Researcher: The target is a head-tail connector protein from Mitsuokella.
Target sequence: MVATEADLQLIAMLLRIDTDADTLKIIRAYVSAAESWLHNAGVEPDYGDGLYTNVVAAYVGQQYDDPEGGAAKAGDVTLTAMTEQLRLAQAAKQQTGGDAP
Starting design, a minibinder: STLKERFDNAKNSEEMLAVIQEVAKIFPEFKEKAKEYAQNSKDAKALEKKMDAGTASQAEIVLFARKMVWINRLKKKVKKAIQ

Predicted structure:
């Protein structure tokens, strides 16, 4: 997991979730899952980018509100679109800021 | 010590299970939940060890979080029942 403790606290605050020790374990686990999901979608972690942080928070919020564990049937269209936007933005940075292969 | 004090001072899942079992003697609706708590806390511990070792899959990380949400919500219900 790439998120720092400060990133976890910010995500909890965005979601209006109390940050006791047990709740932080939950947030940490869902943030780790969000990072993996985004990585598999071609998005690298970047908590300096507010859009990335918001996508992670949106993912965590969806999972946290469903205690039955993701009767998430279809992907959230908004979350998918934001993820693709991030992927394209990161790809563009690699081309313009680029290390030569 | 009171059930509330024992709830607040429980340091591990074994101590918390004992509190929930005592609460289930007063409020029978928690009897089945005590059994589920025992299993879900055992499962969460095993999943957490895999996460700490870096060997947990994404599905296992999500399952850990789901079990922890269930545990956290049960503890809140128990706390409310014992004030």
């Amino acid at each position: 997991m790439v998120a720092t403790e400060a990133d976890l606290q910010l995500i909890a605050m965005l979601l209006r979730i109390d940050t006791d020790a047990d709740t932080l374990k939950i947030i940490r686990a869902y943030v780790s899952a969000a990072e993996s999901w985004l990585h598999n979608a071609g998005v690298e972690p970047d908590y300096g980018d507010g859009l990335y942080t918001n996508v992670v928070a949106a993912y965590v919020g969806q999972q946290y509100d469903d205690p039955e564990g993701g009767a998430a049937k279809a992907g959230d269209v908004t979350l998918t679109a934001m993820t693709e936007q991030l992927r394209l933005a990161q790809a563009a940075k690699q081309q313009t800021g680029g290390d030569a292969p | 010590s009171t059930l509330k004090e024992r709830f607040d001072n429980a340091k591990n899942s074994e101590e918390m299970l004992a509190v929930i079992q005592e609460v289930a003697k007063i409020f029978p609706e928690f009897k089945e939940k005590a059994k589920e708590y025992a299993q879900n806390s055992k499962d969460a511990k095993a999943l957490e060890k895999k996460m700490d070792a870096g060997t947990a899959s994404q599905a296992e990380i999500v399952l850990f979080a789901r079990k922890m949400v269930w545990i956290n919500r049960l503890k809140k219900k128990v706390k409310k029942a014992i004030q």

Modeller: Every structure and every binding outcome we discuss is a computational prediction; none of it has been measured.

Researcher: The binder's A65, on helix 4, packs against the target's Y30. Before I put A65I on the order sheet, tell me: does it hurt binding to the target?

Modeller: Yes, predicted binding suffers badly. The variant has no reliable predicted placement on the target, so I can't read any contacts for I65. The likely problem is bulk: isoleucine is much larger than alanine, and the space beside Y30 may not accommodate it. The starting design remains the best design so far.

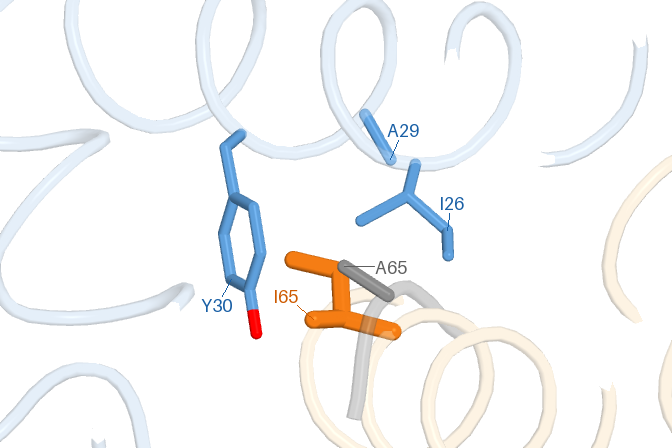
A65I in close-up, with the old side chain gray, the new one orange and target residues I26, A29 and Y30 blue. In every panel, a dashed line is a polar contact in that particular model; the text follows the consensus of the predictions, so the two can differ.

Researcher: Same position, same contact with the target's Y30, but leucine this time. Tell me whether A65L affects how the binder binds the target.

Modeller: It seems to: binding is predicted to weaken by a large margin. Again the model can't settle on a pose, so L65 has no contacts worth interpreting. Leucine is as bulky as isoleucine but branches differently, so crowding is still a reasonable inference. The best design so far is unchanged.

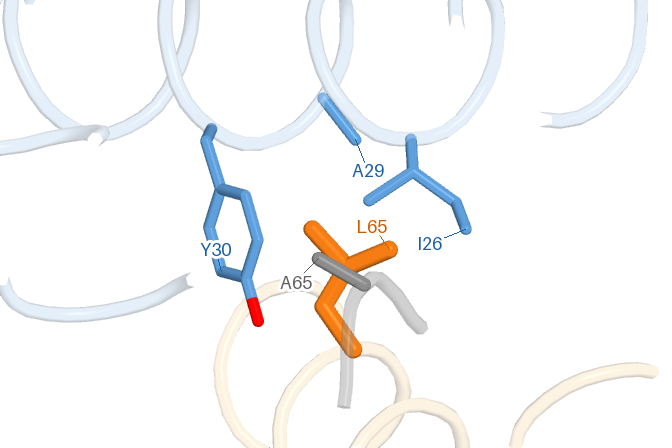
A65L in close-up, with target residues I26, A29 and Y30.

Researcher: Now a double replacement on helix 4. Q58 makes only slight contact with the target's A33 and S36, while M68 packs against its I26. Would Q58K/M68V disrupt binding to the target?

Modeller: Yes, binding is predicted to be severely disrupted, and the pose is too uncertain to show what K58 or V68 does. K58 brings a positive charge near A33, and V68 offers I26 a shorter side chain. Either could be at fault, but the two were changed together, so the prediction can't separate them. Neither is kept.

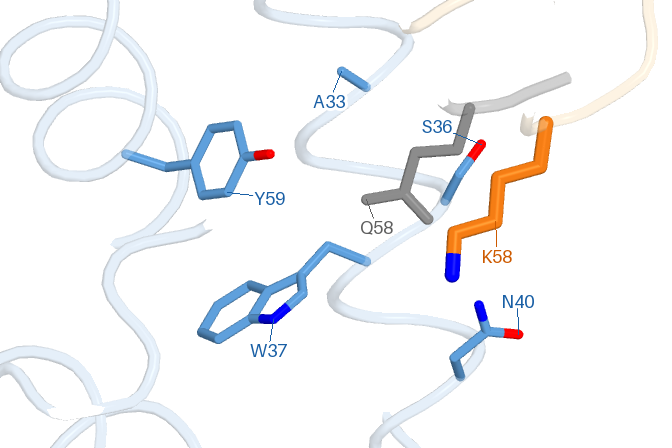
Q58K, from the Q58K/M68V variant, in close-up with target residues A33, S36, W37, N40 and Y59.

Researcher: On helix 3, M51 just grazes the target's A29. Before I put M51W on the order sheet, tell me: does it hurt binding to the target?

Modeller: No, it's predicted to help. W51 packs against the target's K25, R28 and A29, where methionine had little contact. Tryptophan's large aromatic surface probably explains the broader contact. M51W is carried forward, so the best design so far now has W51.

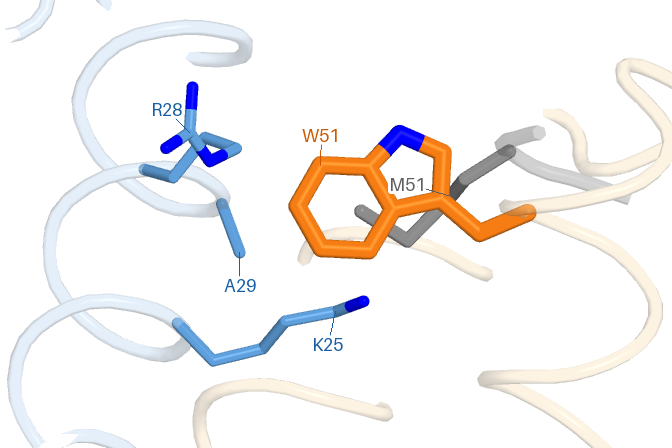
M51W in close-up, with target residues K25, R28 and A29.

Researcher: Back to A65 and its packing on the target's Y30, now with a small polar residue. Tell me whether A65S affects how the binder binds the target.

Modeller: It seems to: binding is predicted to weaken greatly, and the pose is again unreliable. Bulk is a poor explanation here, because serine is only slightly larger than alanine. Its polar hydroxyl may be what suits this packed spot badly. A65 stays.

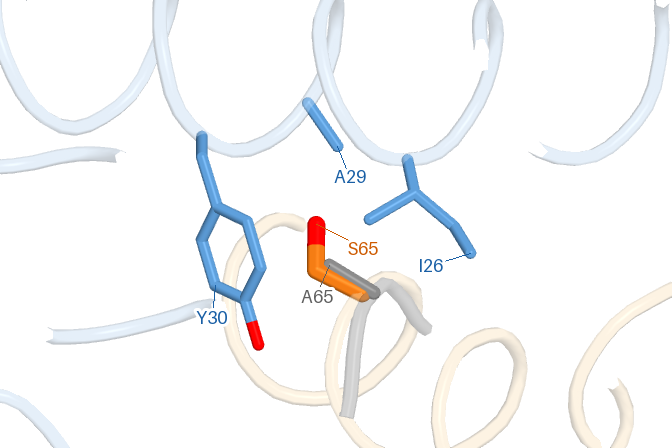
A65S in close-up, with target residues I26, A29 and Y30.

Researcher: Next, W51I/V62M. W51 packs on the target's K25, R28 and A29; V62, on helix 4, lightly touches Y30 and A33. Would this pair disrupt binding to the target?

Modeller: Yes, binding is predicted to be weaker. M62 does pack on the target's Y30, A33 and Q63, and the binder's N72 gains an H-bond to T23. But I51 holds no steady contact with the target. Losing tryptophan's broad surface plausibly outweighs those gains, though the pair doesn't prove it. The best design so far keeps W51 and V62.

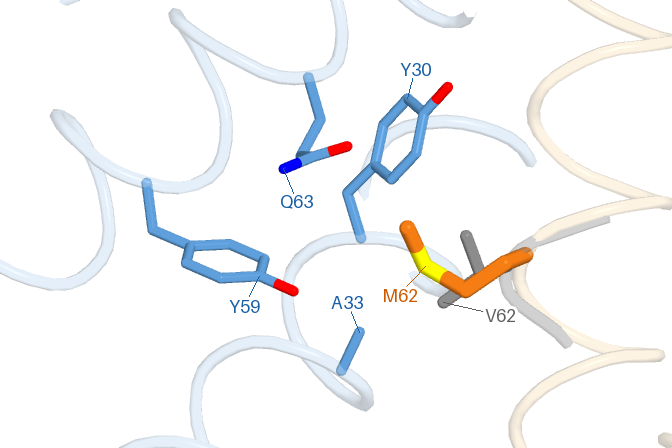
V62M, from the W51I/V62M variant, in close-up with target residues Y30, A33, Y59 and Q63.

Researcher: Another pair: D52E/R73F. D52, on helix 3, forms a salt bridge with the target's K25. R73, on helix 4, H-bonds to the backbone of Y64 and D65 and packs on P67. Before I put it on the order sheet, tell me: does it hurt binding to the target?

Modeller: Yes, predicted binding suffers. Neither E52 nor F73 keeps a steady contact with the target. Glutamate retains the negative charge, yet the salt bridge is gone; phenylalanine can't replace arginine's side-chain H-bonds. The second loss looks more telling, but this variant can't divide the blame. Both replacements are dropped.

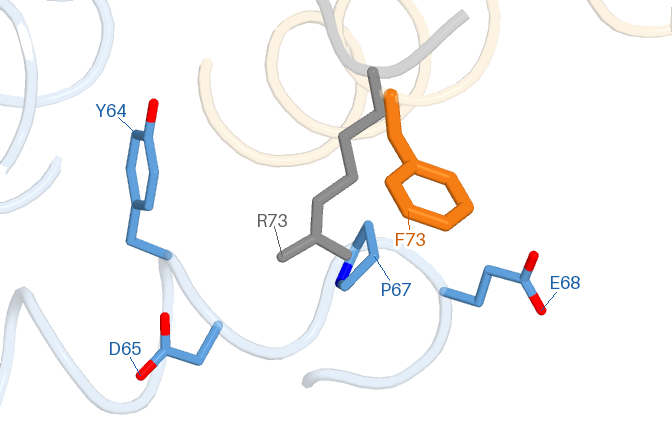
R73F, from the D52E/R73F variant, in close-up with target residues Y64, D65, P67 and E68.

Researcher: V69, on helix 4, packs on the target's I26, Y64 and P67. Tell me whether V69L affects how the binder binds the target.

Modeller: It doesn't appear to; the prediction is about level with the best design so far. L69 still packs on Y64 and P67 but loses I26, and the binder's R66 stops packing on P67. Leucine is also nonpolar, which may be why the change is tolerated. With no clear gain, V69 is retained.

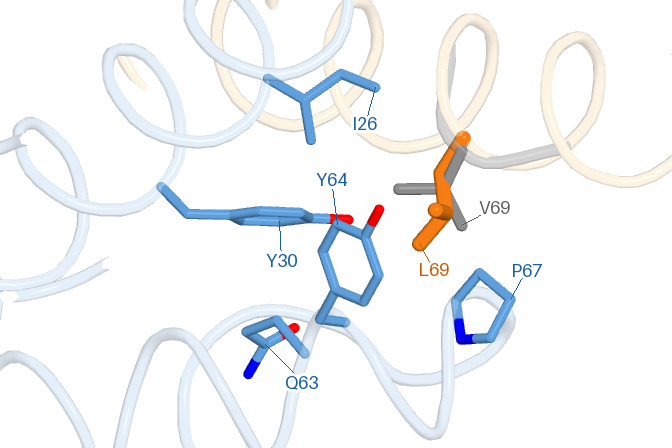
V69L in close-up, with target residues I26, Y30, Q63, Y64 and P67.

Researcher: What about an aromatic residue at 65, where alanine packs on the target's Y30? Would A65F disrupt binding to the target?

Modeller: Yes, a large loss of binding is predicted, with no dependable pose. One might hope for a ring-to-ring contact with Y30, but the model offers no trustworthy sign of one. Phenylalanine's size is the likely obstacle. A65 remains.

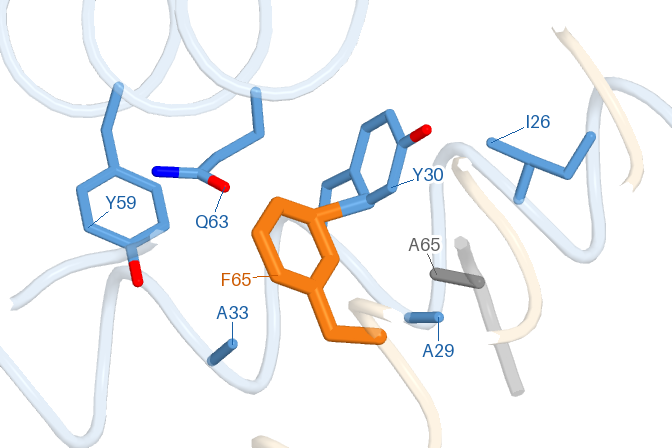
A65F in close-up, with target residues I26, A29, Y30, A33, Y59 and Q63.

Researcher: Valine is a smaller step up from the alanine that touches the target's Y30. Before I put A65V on the order sheet, tell me: does it hurt binding to the target?

Modeller: Yes, predicted binding suffers heavily, and the pose is lost to uncertainty once more. Valine is nonpolar, so polarity isn't the issue; even its modest extra bulk may be too much. The best design so far still has A65.

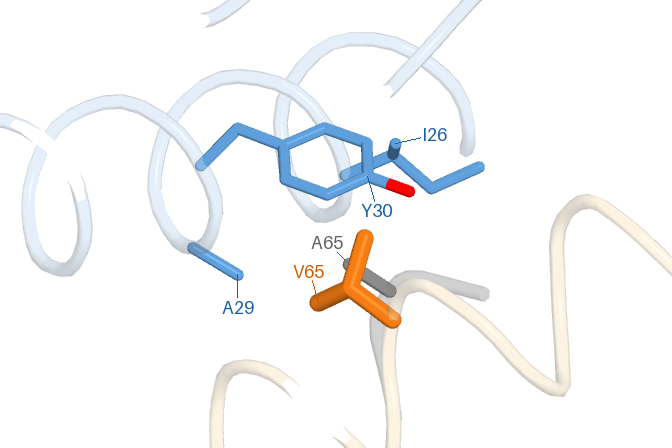
A65V in close-up, with target residues I26, A29 and Y30.

Researcher: One position where the side chain shrinks: I61, on helix 4, packs on the target's A29. Tell me whether I61A affects how the binder binds the target.

Modeller: It seems to: binding is predicted to weaken greatly. A61 only skims A29. Alanine has far less nonpolar surface than isoleucine, which probably leaves this part of the interface poorly filled. I61 is kept.

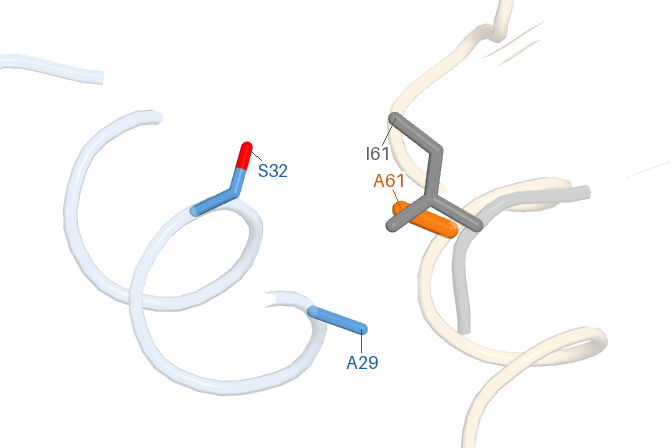
I61A in close-up, with target residues A29 and S32.

Researcher: E48, on helix 3, packs on the target's K25 and forms a salt bridge with it. Would E48P disrupt binding to the target?

Modeller: Yes, binding is predicted to be badly disrupted, with no pose I'd trust. Proline has no negative charge to pair with K25, and it also tends to disturb helices. Either could contribute, and the prediction doesn't tell them apart. E48 stays.

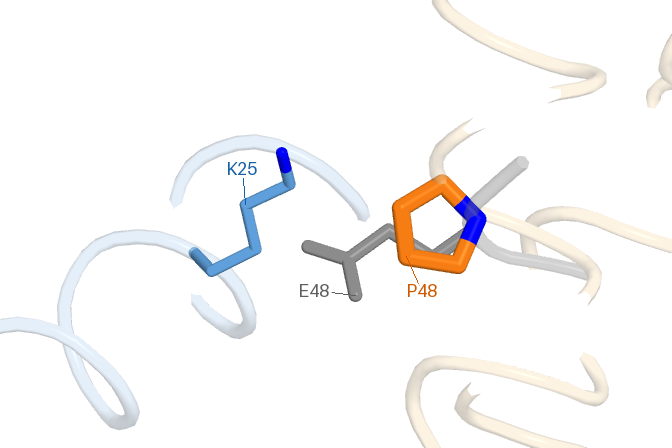
E48P in close-up beside target residue K25, with the variant laid onto the earlier design's pose.

Researcher: R73 alone, then. It H-bonds to the backbone of the target's Y64 and D65 and packs on P67. Before I put R73L on the order sheet, tell me: does it hurt binding to the target?

Modeller: Yes, predicted binding suffers. L73 makes no steady contact with the target, and the binder's V69 no longer packs on P67, although its F64 now packs on A29. Leucine can't form arginine's side-chain H-bonds, which is the likeliest reason. R73 is retained.

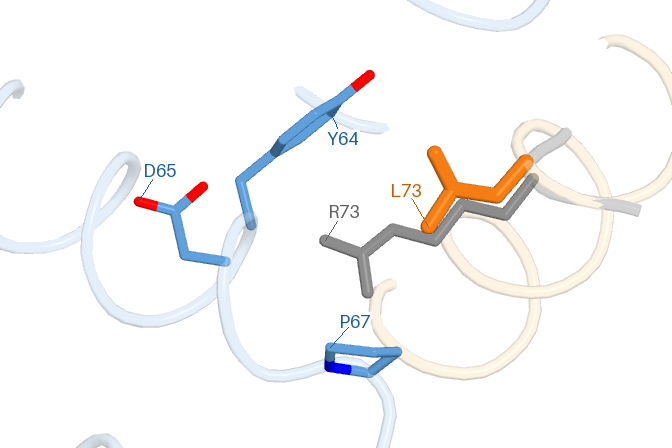
R73L in close-up, with target residues Y64, D65 and P67.

Researcher: N72, on helix 4, makes slight contact with the target's D22, T23 and I26. Tell me whether N72Q affects how the binder binds the target.

Modeller: It seems to: binding is predicted to improve. Q72 H-bonds to the target's T23 and Y64 and packs on I26. Glutamine carries the same polar amide as asparagine on a longer side chain, so added reach is a sensible explanation. The best design so far now carries N72Q along with M51W.

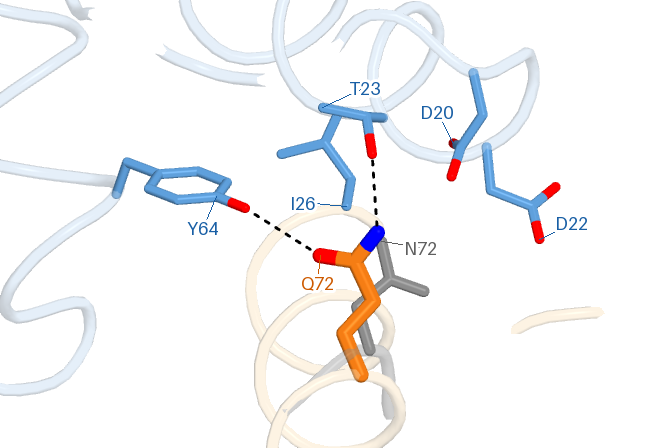
N72Q in close-up, with target residues D20, D22, T23, I26 and Y64.

Researcher: Now D52E/Q58M. D52 has its salt bridge with the target's K25, while Q58 H-bonds to S32 and packs on A33. Would this pair disrupt binding to the target?

Modeller: No, it's predicted to enhance binding. M58 packs on the target's S32, A33 and S36. E52 has no steady contact, and the binder's W51 stops packing on K25. Methionine's flexible, nonpolar side chain may account for the gain, but the replacements came together, so that isn't isolated. Both are carried forward.

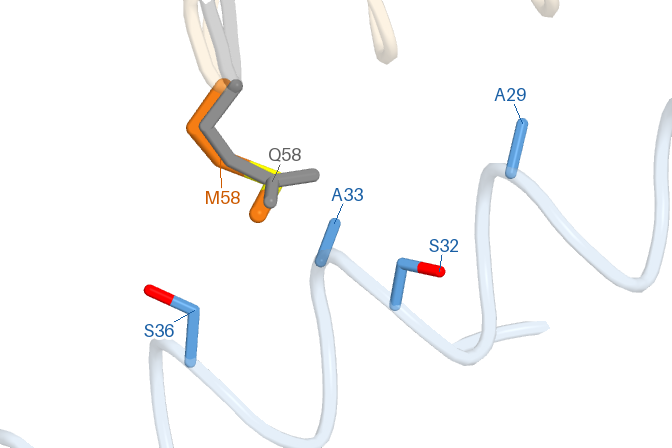
Q58M, from the D52E/Q58M variant, in close-up with target residues A29, S32, A33 and S36.

Researcher: V69 again, packing on the target's I26, Y64 and P67. Before I put V69F on the order sheet, tell me: does it hurt binding to the target?

Modeller: Yes, predicted binding suffers greatly. F69 keeps Y64 and P67 but loses I26. The binder's K75 gains a salt bridge with D22, yet R73 loses both its H-bond to the backbone of Y64 and its packing on P67. Phenylalanine's bulk may be disturbing its neighbours. Losing I26 can't be the whole story, since V69L lost it too at little predicted cost. V69 stays.

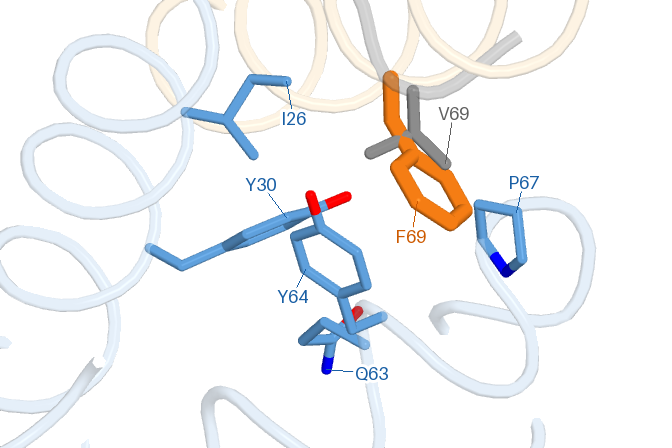
V69F in close-up, with target residues I26, Y30, Q63, Y64 and P67.

Researcher: So which design is best overall?

Modeller: The one carrying M51W/D52E/Q58M/N72Q, predicted to bind far better than the starting design.
Final design: STLKERFDNAKNSEEMLAVIQEVAKIFPEFKEKAKEYAQNSKDAKALEKKWEAGTASMAEIVLFARKMVWIQRLKKKVKKAIQ

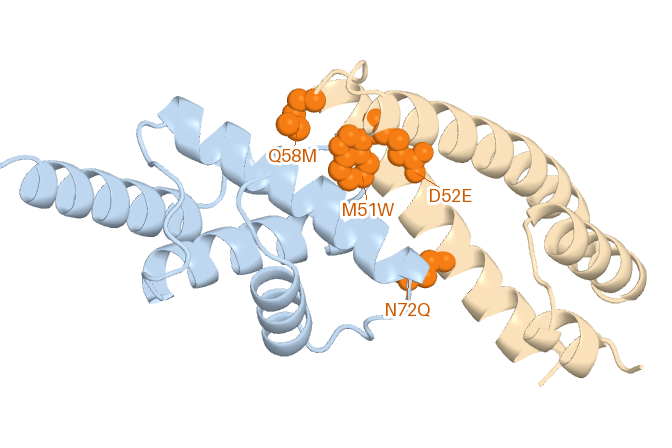
The whole final complex, with the target pale blue, the binder pale orange and the side chains that differ from the start as orange spheres.

Researcher: What does this target want from a binder?

Modeller: The predictions favor a mostly nonpolar face on helix 4, with polar and charged contacts around it. At 65, against the target's Y30, keep alanine: four bulkier nonpolar residues and small, polar serine all fare far worse. At 61, keep a sizeable nonpolar side chain against A29; alanine is too small. At 69, valine or leucine serves, but phenylalanine doesn't.

Position 73 needs arginine's H-bonding to the target's backbone near Y64. Leucine alone weakens predicted binding, and phenylalanine does no better within its pair. At 72, glutamine's longer amide is favored over asparagine, reaching T23 and Y64.

On helix 3, a broad aromatic residue at 51 suits the stretch around R28 and A29. Keep E48 opposite the positive K25, and avoid proline there. The salt bridge from D52 looks dispensable, at least when M58 is present.

Methionine at 58 is promising beside S32, A33 and S36, while lysine there is doubtful; both were seen only in pairs. M68 packs on D22 and I26 in the final model and is worth keeping, though the case against valine is equally unseparated. R66 H-bonds to the backbone of P67 and E68, but no replacement tests it.